# Tuning a nanobody against a Bacteroidota EGF-like domain-containing protein

A tyrosine on one of the target's loops met a lysine and an arginine from the starting nanobody, in a site that also offered an acidic loop and a hydrophobic patch. The target was an EGF-like domain-containing protein from Bacteroidota. However plausible they look, the structures and binding effects described here were computed, not measured.

Target sequence: MFSMKSIRYVALSTLLTIGAFSAITYTSCNKDECKDVVCQNGGTCVDGTCTCTTGYEGTNCETAVRAKFIKTWTASDKVVATGTSIPAYSPIVTAGTSIVDIKISKFSDSYFTNEVKATVSGNTITIPVQEPDNDDYTVEGTGSYNATDKKITWTYTLKNPAGTAISYSGTWN

Starting nanobody: QLQLVESGGGLVQAGGSMRLSCAASRNIINFIMGWHRQAPGKQRELVAKIDGDITDYADSVKGRFTISRDNTKNTVYLQMNSLKVEDTAVYYCAASKRMDTYRYWGQGTQVTVSS

Backbone model:
């Protein structure tokens, strides 16, 4: 179970109780669980499990976190205060500048002409406060991905130039 | 940042027709576009609006006025038929976003209907 060097040292010294205790102690100390584990994208193996660098996931860190979001969605958004639905629409998510960045076109049924920029971490999408069209209309919000049903649940706020805020909830399939 | 410029106003006899145009400086596909008018001594009133394909009109102009738009030209139109002296006003093009007030306004074009 232990290295051949530890066994060799036990054989060279009759006073080394480490050999006997090493068999017991090193039997309770686990084997090298990372021996055959390959972690991609700069991931590090710890106790047989890959710890991934930012923006990567999967058993071997082989998958970008943002990859599950990059598609065309079907969106059903509502005004929170009234429950009024906006028309169903098809937002398009594409890759942004960095591995954790995405861009969203047609957000909130094309409320903005330009794409909305967001960041991803795990199952969370964050839209930092921004002015996509440089016309004093802003957006901010958070999306939460559920891996079981593969939907995003959104909460976001649109503000007009007077600072009036309207909050939306959304479900994207 | 959205600029609107009206054209097509002028003098017309009662019973005549006139078409107003509103040129926008950028894409307006997701704006609610409206024509408003203000007669001397009156409050400004919405006369027609278009939101996507849905149009709505003030009762005083229904059946006589038609709002339309050409999103490829970033232009909104107001076709005014069977004009009355009461239609004399400055006509303004305006744009709004969903659940907001009209924030972008043209400078207006005068329409004068003579008897």
């Amino acid at each position: 179970m232990f290295s051949m060097k530890s066994i060799r040292y036990v054989a060279l010294s009759t006073l080394l109780t480490i050999g006997a205790f090493s068999a017991i102690t090193y039997t309770s100390c686990n084997k090298d669980e990372c021996k055959d584990v390959v972690c991609q994208n700069g991931g590090t193996c710890v106790d047989g499990t890959c710890t991934c660098t930012t923006g990567y996931e999967g058993t071997n860190c082989e998958t970008a976190v943002r990859a599950k979001f990059i598609k065309t969605w079907t969106a059903s958004d509502k005004v929170v205060a009234t429950g009024t639905s906006i028309p169903a629409y098809s937002p398009i998510v594409t890759a942004g500048t960095s591995i954790v960045d995405i861009k969203i076109s047609k957000f909130s049924d094309s409320y903005f002409t330009n794409e909305v920029k967001a960041t991803v971490s795990g199952n969370t999408i964050t839209i930092p406060v921004q002015e996509p069209d440089n016309d004093d209309y802003t957006v901010e919000g958070t999306g939460s991905y559920n891996a079981t049903d593969k939907k995003i649940t959104w909460t976001y706020t649109l503000k007009n130039p007077a600072g009036t805020a309207i909050s939306y909830s959304g479900t994207w399939n | 940042q959205l600029q609107l410029v009206e054209s097509g106003g002028g003098l017309v006899q009662a019973g005549g027709s006139m078409r107003l145009s509103c040129a926008a400086s950028r894409n307006i596909i997701n704006f609610i576009m409206g024509w408003h008018r203000q007669a001397p001594g009156k409050q400004r009133e919405l006369v027609a609006k278009i939101d996507g394909d849905i149009t709505d009109y003030a009762d005083s102009v229904k059946g006589r006025f038609t709002i339309s738009r050409d999103n490829t030209k970033n232009t909104v139109y107001l076709q005014m038929n069977s004009l009355k002296v009461e239609d004399t006003a400055v006509y303004y093009c305006a744009a709004s976003k969903r659940m907001d007030t009209y924030r972008y306004w043209g400078q207006g074009t005068q329409v004068t209907v003579s008897s």

That tyrosine was target Tyr111, and its partners were Lys97 and Arg98 in the binder's CDR3 loop. Numbering runs sequentially along each chain, not by an antibody scheme. Mutated residues always belong to the binder, and the residues they touch to the target. Each step was built on and compared with the best design so far, called the reference.

1. Arg26Asn and Asn30Asp in CDR1 came with Lys97Glu and Asp100Ser in CDR3. Arg26 and Lys97 had formed salt bridges with target Asp135 and Asp133, Asn30 had hydrogen-bonded to Ser110's backbone, and Asp100 to Tyr137 and Asn160. Predicted binding was greatly reduced. No reliable pose emerged, but losing positive charge beside an acidic loop was a plausible cause.

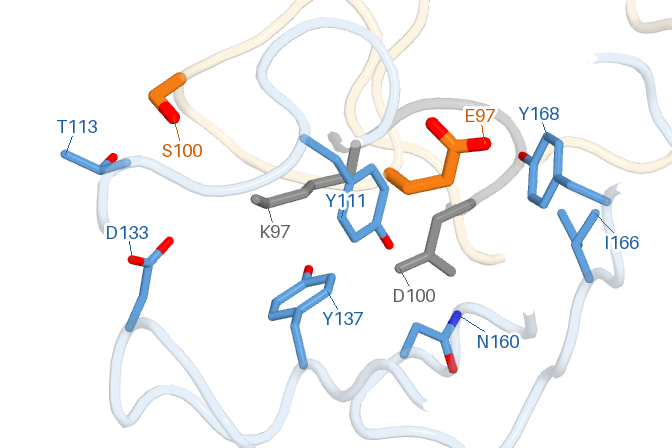
Lys97Glu and Asp100Ser, with old side chains gray, new ones orange, and target residues including Tyr111, Asp133 and Asn160 blue. In every panel, a dashed line is a polar contact in that particular model; the description keeps to bonds found in a majority of the models.

2. Asn30Val, Ser96Gly and Met99Phe replaced an asparagine bonded to target Ser110, a CDR3 serine without a lasting contact, and a methionine lying against Val79 and Ile166. The variant came out ahead in the prediction and became the reference. Val30 now rested on Phe112 and Thr113, while Phe99 kept methionine's partners. Better nonpolar packing may explain the gain, though no mutation was tested alone.

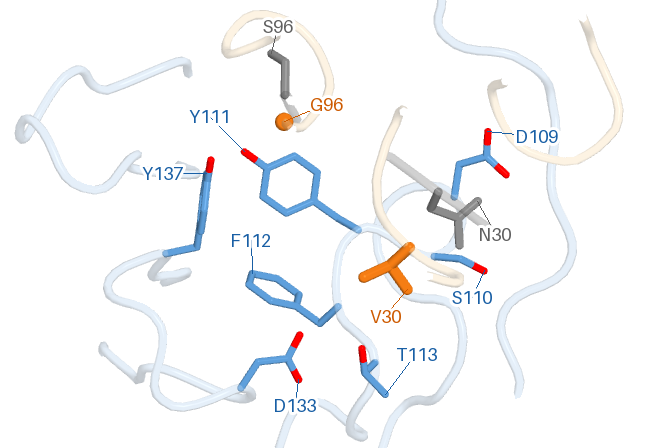
Asn30Val and Ser96Gly with target Ser110, Phe112 and Thr113.

3. Val30Thr and Arg103Gly were joined by Ile54Ser (CDR2) and Thr101Asp. Val30 had touched target Phe112 and Thr113, Arg103 had touched Pro161, and the others had no regular partner. This design was predicted to bind far worse. Asp101 gained hydrogen bonds to Tyr111 and Asn160, but Thr30 only grazed Thr113, and binder Lys97 lost its bond to Tyr111's backbone. The losses apparently outweighed the new polar contacts.

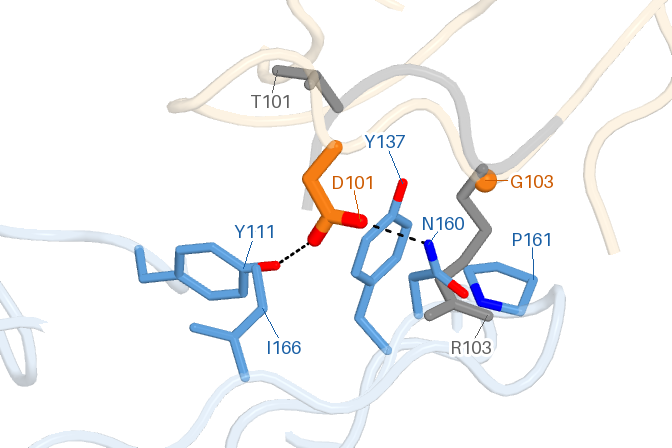
Arg103Gly and Thr101Asp with target Tyr111, Asn160 and Pro161.

4. Arg26Lys, Asp100Ser, Arg103Val and Tyr104Glu came next. Arg26 had paired with target Asp133 and Asp135, Asp100 had bonded to Tyr137 and Asn160, Arg103 had leaned on Pro161, and Tyr104 on Tyr137. Predicted binding improved, and all four were carried forward. Lys26 bonded to Asn134's backbone and Ser100 to Asn160, while Val103 and Glu104 made no stable contact. Binder Phe31 reached Tyr137 and Phe99 reached Thr84, so the benefit may have come from neighbors settling differently.

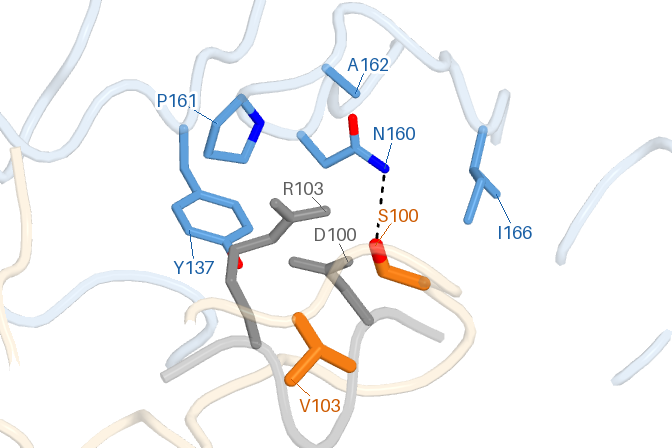
Asp100Ser and Arg103Val with target Tyr137, Asn160 and Pro161.

5. Gly96Ala, Lys97Arg, Ser100Val and Tyr102Phe all fell in CDR3. Gly96 had grazed target Tyr137, and Lys97 had lain against Tyr111 and Tyr137, bonding to the former's backbone. Ser100 had bonded to Asn160, and Tyr102 had covered Asn160 through Ala162. The variant fell far behind in the prediction. It docked differently, with Arg97 bonding to Ser108 and Tyr168 and the other three making no lasting contact. Keeping the positive charge at 97 seemed insufficient to preserve the fit.

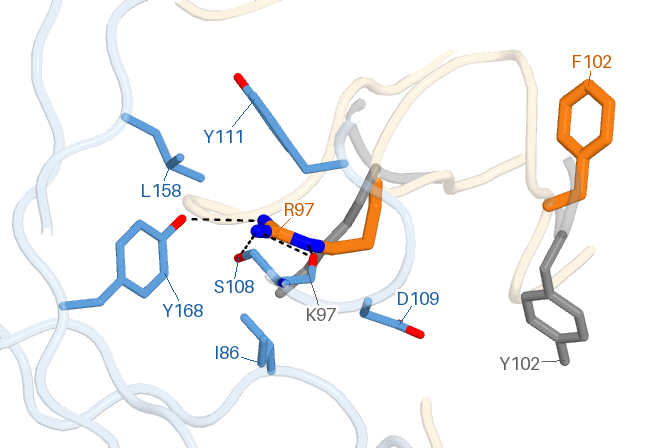
Lys97Arg and Tyr102Phe with target Ser108, Tyr111 and Tyr168.

6. Lys26Asn, Lys97His and Ser100Tyr replaced the hydrogen-bond partners of target Asn134, Tyr111 and Asn160, while Phe99Tyr added a hydroxyl to the ring against Val79, Thr84 and Ile86. Predicted binding dropped sharply. The complex was too uncertain to interpret, though removing both lysines probably weakened attraction to this acidic site.

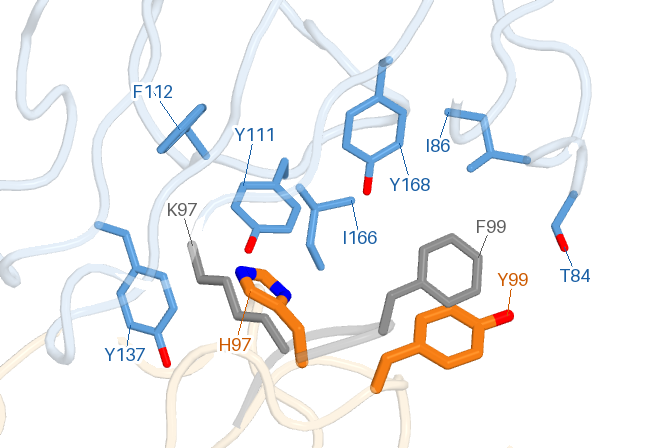
Lys97His and Phe99Tyr with target Thr84, Ile86 and Tyr111.

7. Lys97Phe, Arg98Val, Ser100His and Tyr102His changed the pair on target Tyr111 and the pair on Asn160. Arg98 had also touched Ile86 and bonded to Ser108's side chain and backbone. The prediction put this design far behind, without a dependable pose. Phenylalanine and valine side chains cannot donate hydrogen bonds, which may have mattered.

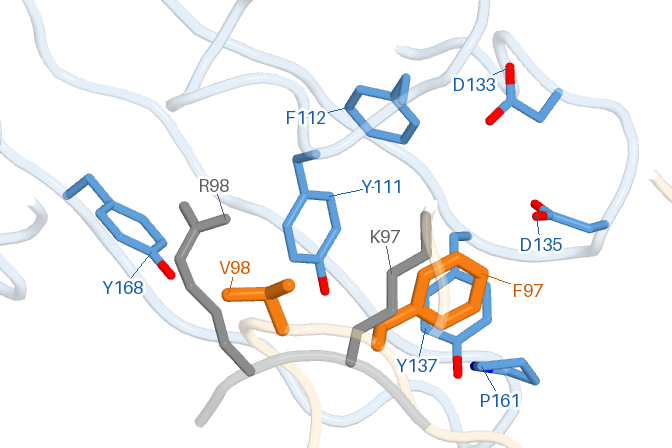
Lys97Phe and Arg98Val with target Tyr111, Tyr137 and Tyr168.

8. Phe31Leu, Ser100Arg and Tyr102Leu altered a CDR1 ring resting on target Tyr137 and two CDR3 residues meeting Asn160. Much worse binding was predicted. With no trustworthy pose, lost aromatic packing and crowding by arginine remained only guesses.

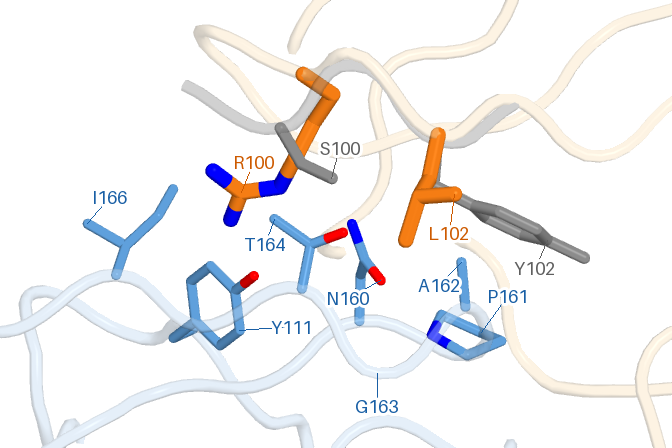
Tyr102Leu and Ser100Arg with target Asn160, Pro161 and Ala162.

9. Gly96Tyr and Lys97Trp put large rings where glycine had brushed target Tyr137 and lysine had held Tyr111, and Tyr102Asn shortened the residue over Pro161. The variant came out far behind in the prediction and could not be placed reliably. The added bulk may not have fitted beside the target's tyrosines.

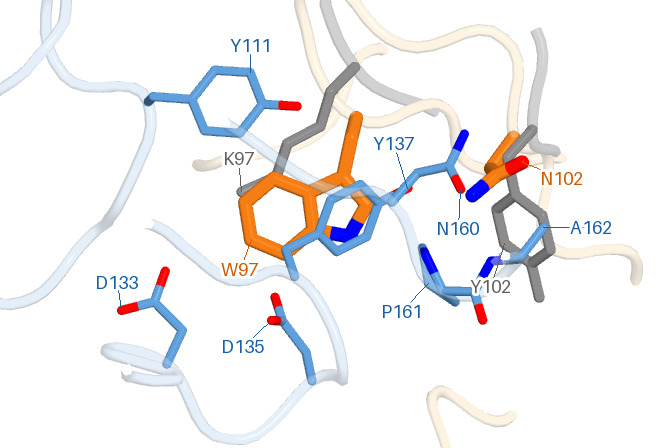
Lys97Trp and Tyr102Asn with target Tyr111, Tyr137 and Pro161.

10. Phe31Tyr, Ile54Ser, Thr101Asp and Tyr102Phe were made together. Phe31 had rested on target Tyr137 and Tyr102 on Asn160 through Ala162, while the other two lacked steady partners. This design was predicted to bind better and became the reference. Tyr31 kept the ring contact and added a hydrogen bond to Asp135, and binder Arg98 regained a bond to Tyr168. These bonds plausibly outweighed the contacts lost at positions 100 and 102, although the credit could not be divided.

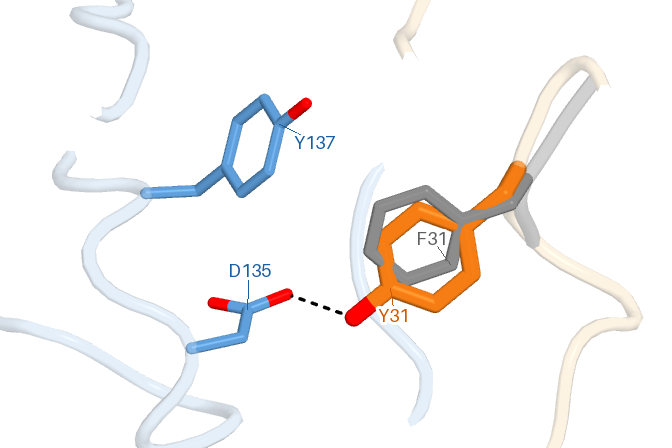
Phe31Tyr with target Asp135 and Tyr137.

11. Val30Thr, Gly96Ile, Phe99Asp and Ser100Asp followed. Val30 had sat on target Phe112 and Thr113, and Phe99 on Val79, Thr84, Ile86 and Tyr168; Gly96 and Ser100 had made only glancing contacts. Predicted binding was greatly reduced. Asp99 bonded to Tyr168, and Asp100 to Tyr137 and Asn160, but the ring's packing was gone. Placing a charge by a largely hydrophobic patch was probably costly.

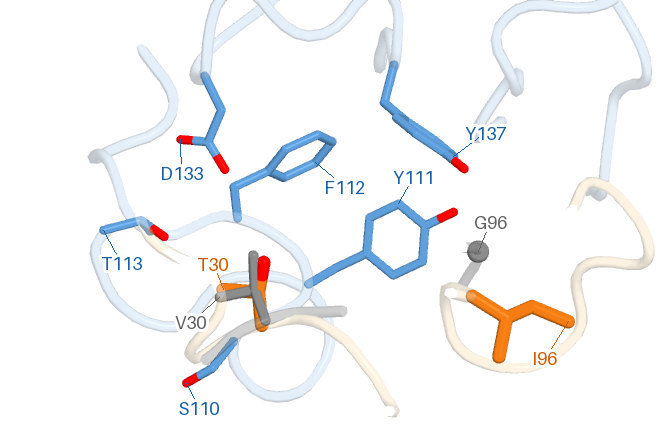
Val30Thr and Gly96Ile with target Phe112, Thr113 and Tyr137.

12. Tyr31Phe, Phe99Asp, Val103Gly and Glu104Tyr removed, respectively, the hydroxyl bonded to target Asp135, the ring on the hydrophobic patch, a valine now touching Pro161, and a glutamate skimming Asp135 and Pro161. The result trailed far behind in the prediction. Tyr104 engaged Asp135, Tyr137 and Pro161, but Phe31 and Asp99 had no lasting contacts, which was likely the greater effect.

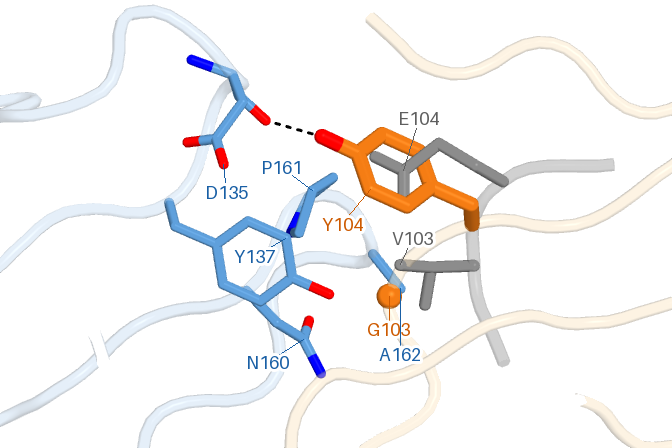
Val103Gly and Glu104Tyr with target Asp135, Tyr137 and Pro161.

13. Ile29Val changed a CDR1 residue with no regular partner, alongside Val30Thr, Ser100Asp and Val103Gly at positions that had met target Phe112, Asn160 (lightly) and Pro161. The variant was predicted to bind far worse. Gly103 made a backbone bond with Ala162 and binder Lys97 gained salt bridges, but Thr30 lost contact and binder Phe99 left Ile86 and Tyr168. Charge pairing seemed a poor exchange for packing.

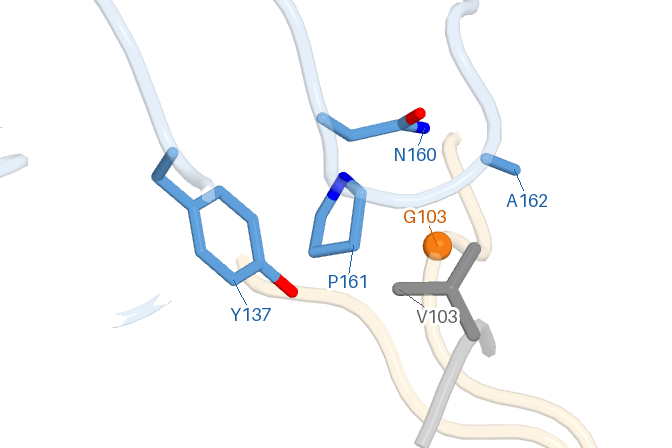
Val103Gly with target Pro161 and Ala162.

14. Lys97Leu, Arg98Glu, Asp101Thr and Glu104Gln rewrote CDR3's charges. The basic pair had bonded to target Tyr111, Ser108 and Tyr168, whereas the acidic pair had scarcely touched the target. Predicted binding fell steeply, and no convincing pose was found. Losing the basic pair's hydrogen bonds was the likeliest explanation.

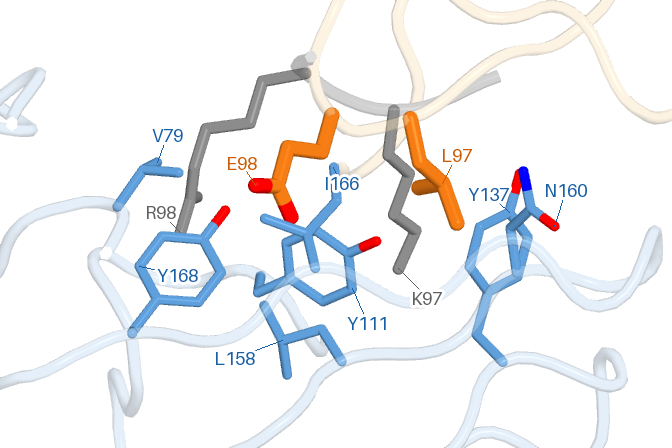
Arg98Glu and Lys97Leu with target Tyr111, Tyr137 and Tyr168.

15. Tyr31Arg and Val103Ile replaced the partners of target Asp135, Tyr137 and Pro161, while Gly96Leu and Glu104Leu changed two marginal contacts. This combination landed far behind in the prediction. The binder shifted: Leu104 met Pro161, but Arg31 found no stable partner and binder Val30 left Phe112. Lost ring packing or extra bulk at 96 may have displaced CDR1.

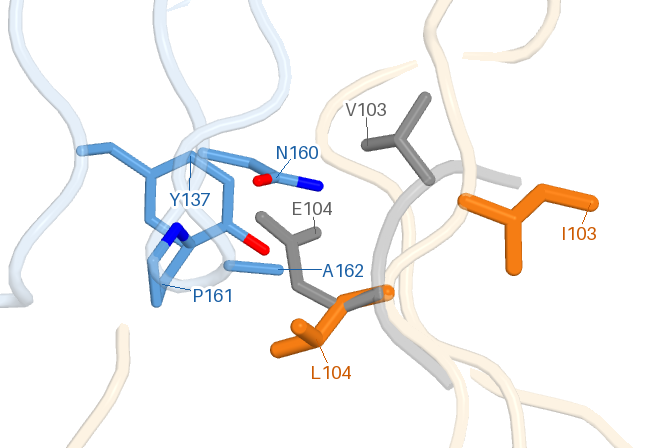
Glu104Leu and Val103Ile with target Asn160 and Pro161.

16. Lys26Arg, Val30Thr and Tyr31Phe were confined to CDR1. Lys26 had bonded to the backbone of target Asp133 and Asn134, Val30 had touched Phe112 and Thr113, and Tyr31 had bonded to Asp135. Predicted binding was reduced. Packing largely survived, but the bonds to Asn134 and Asp135 vanished, as did binder Arg98's bond to Tyr168, suggesting that they had collectively helped.

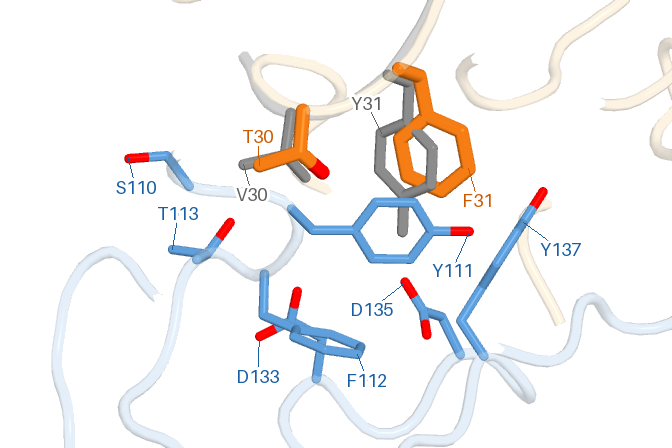
Val30Thr and Tyr31Phe with target Phe112, Asp135 and Tyr137.

17. Gly96Ala, Lys97Phe, Ser100Gly and Glu104Thr changed the lysine against target Tyr111 and Tyr137, plus three residues in only faint contact. Far worse binding was predicted. No reliable pose was available to explain it, but suspicion again fell on the loss of Lys97.

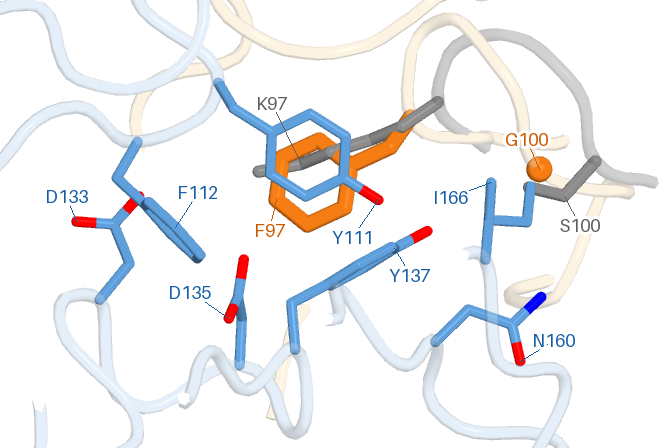
Lys97Phe and Ser100Gly with target Tyr111, Tyr137 and Asn160.

The best design was that of step 10, which also inherited the mutations of steps 2 and 4. It was predicted to bind far better than the start, with a confidently modelled interface.

Final nanobody: QLQLVESGGGLVQAGGSMRLSCAASKNIIVYIMGWHRQAPGKQRELVAKIDGDSTDYADSVKGRFTISRDNTKNTVYLQMNSLKVEDTAVYYCAAGKRFSDFVEWGQGTQVTVSS

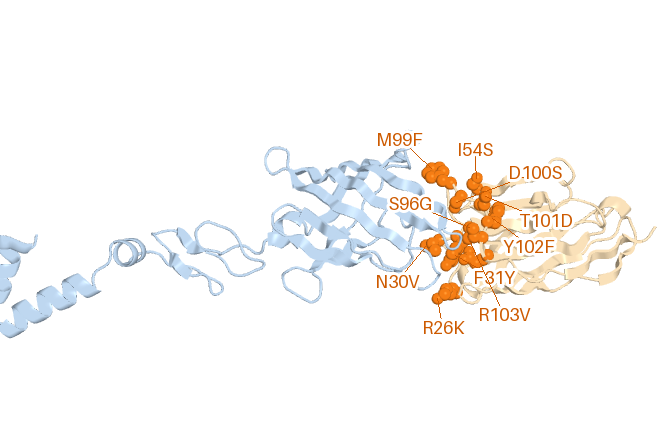
The final complex, with the target pale blue, the binder pale orange, and side chains that differ from the start as orange spheres.

The predictions favored a CDR3 built around three residues: Lys97 against target Tyr111 and Tyr137, Arg98 donating hydrogen bonds to Ser108 and Tyr168, and a hydrophobic Phe99 covering Val79, Thr84, Ile86 and Tyr168. Around them, they favored small residues at 96 and 100 (glycine and serine), with Val103 resting on target Pro161. In CDR1, the preferred set was Lys26 reaching the acidic loop's backbone, a nonpolar Val30 on Phe112 and Thr113, and Tyr31 offering its ring to Tyr137 and its hydroxyl to Asp135.

The predictions disfavored every variant that replaced Lys97 or Arg98, enlarged Gly96, or carried Asp99, Thr30 or Gly103. Those mutations always came with others, so each is a warning rather than an isolated effect. Extra hydrogen bonds and salt bridges did not rescue designs that gave up the packing at binder positions 30 or 99.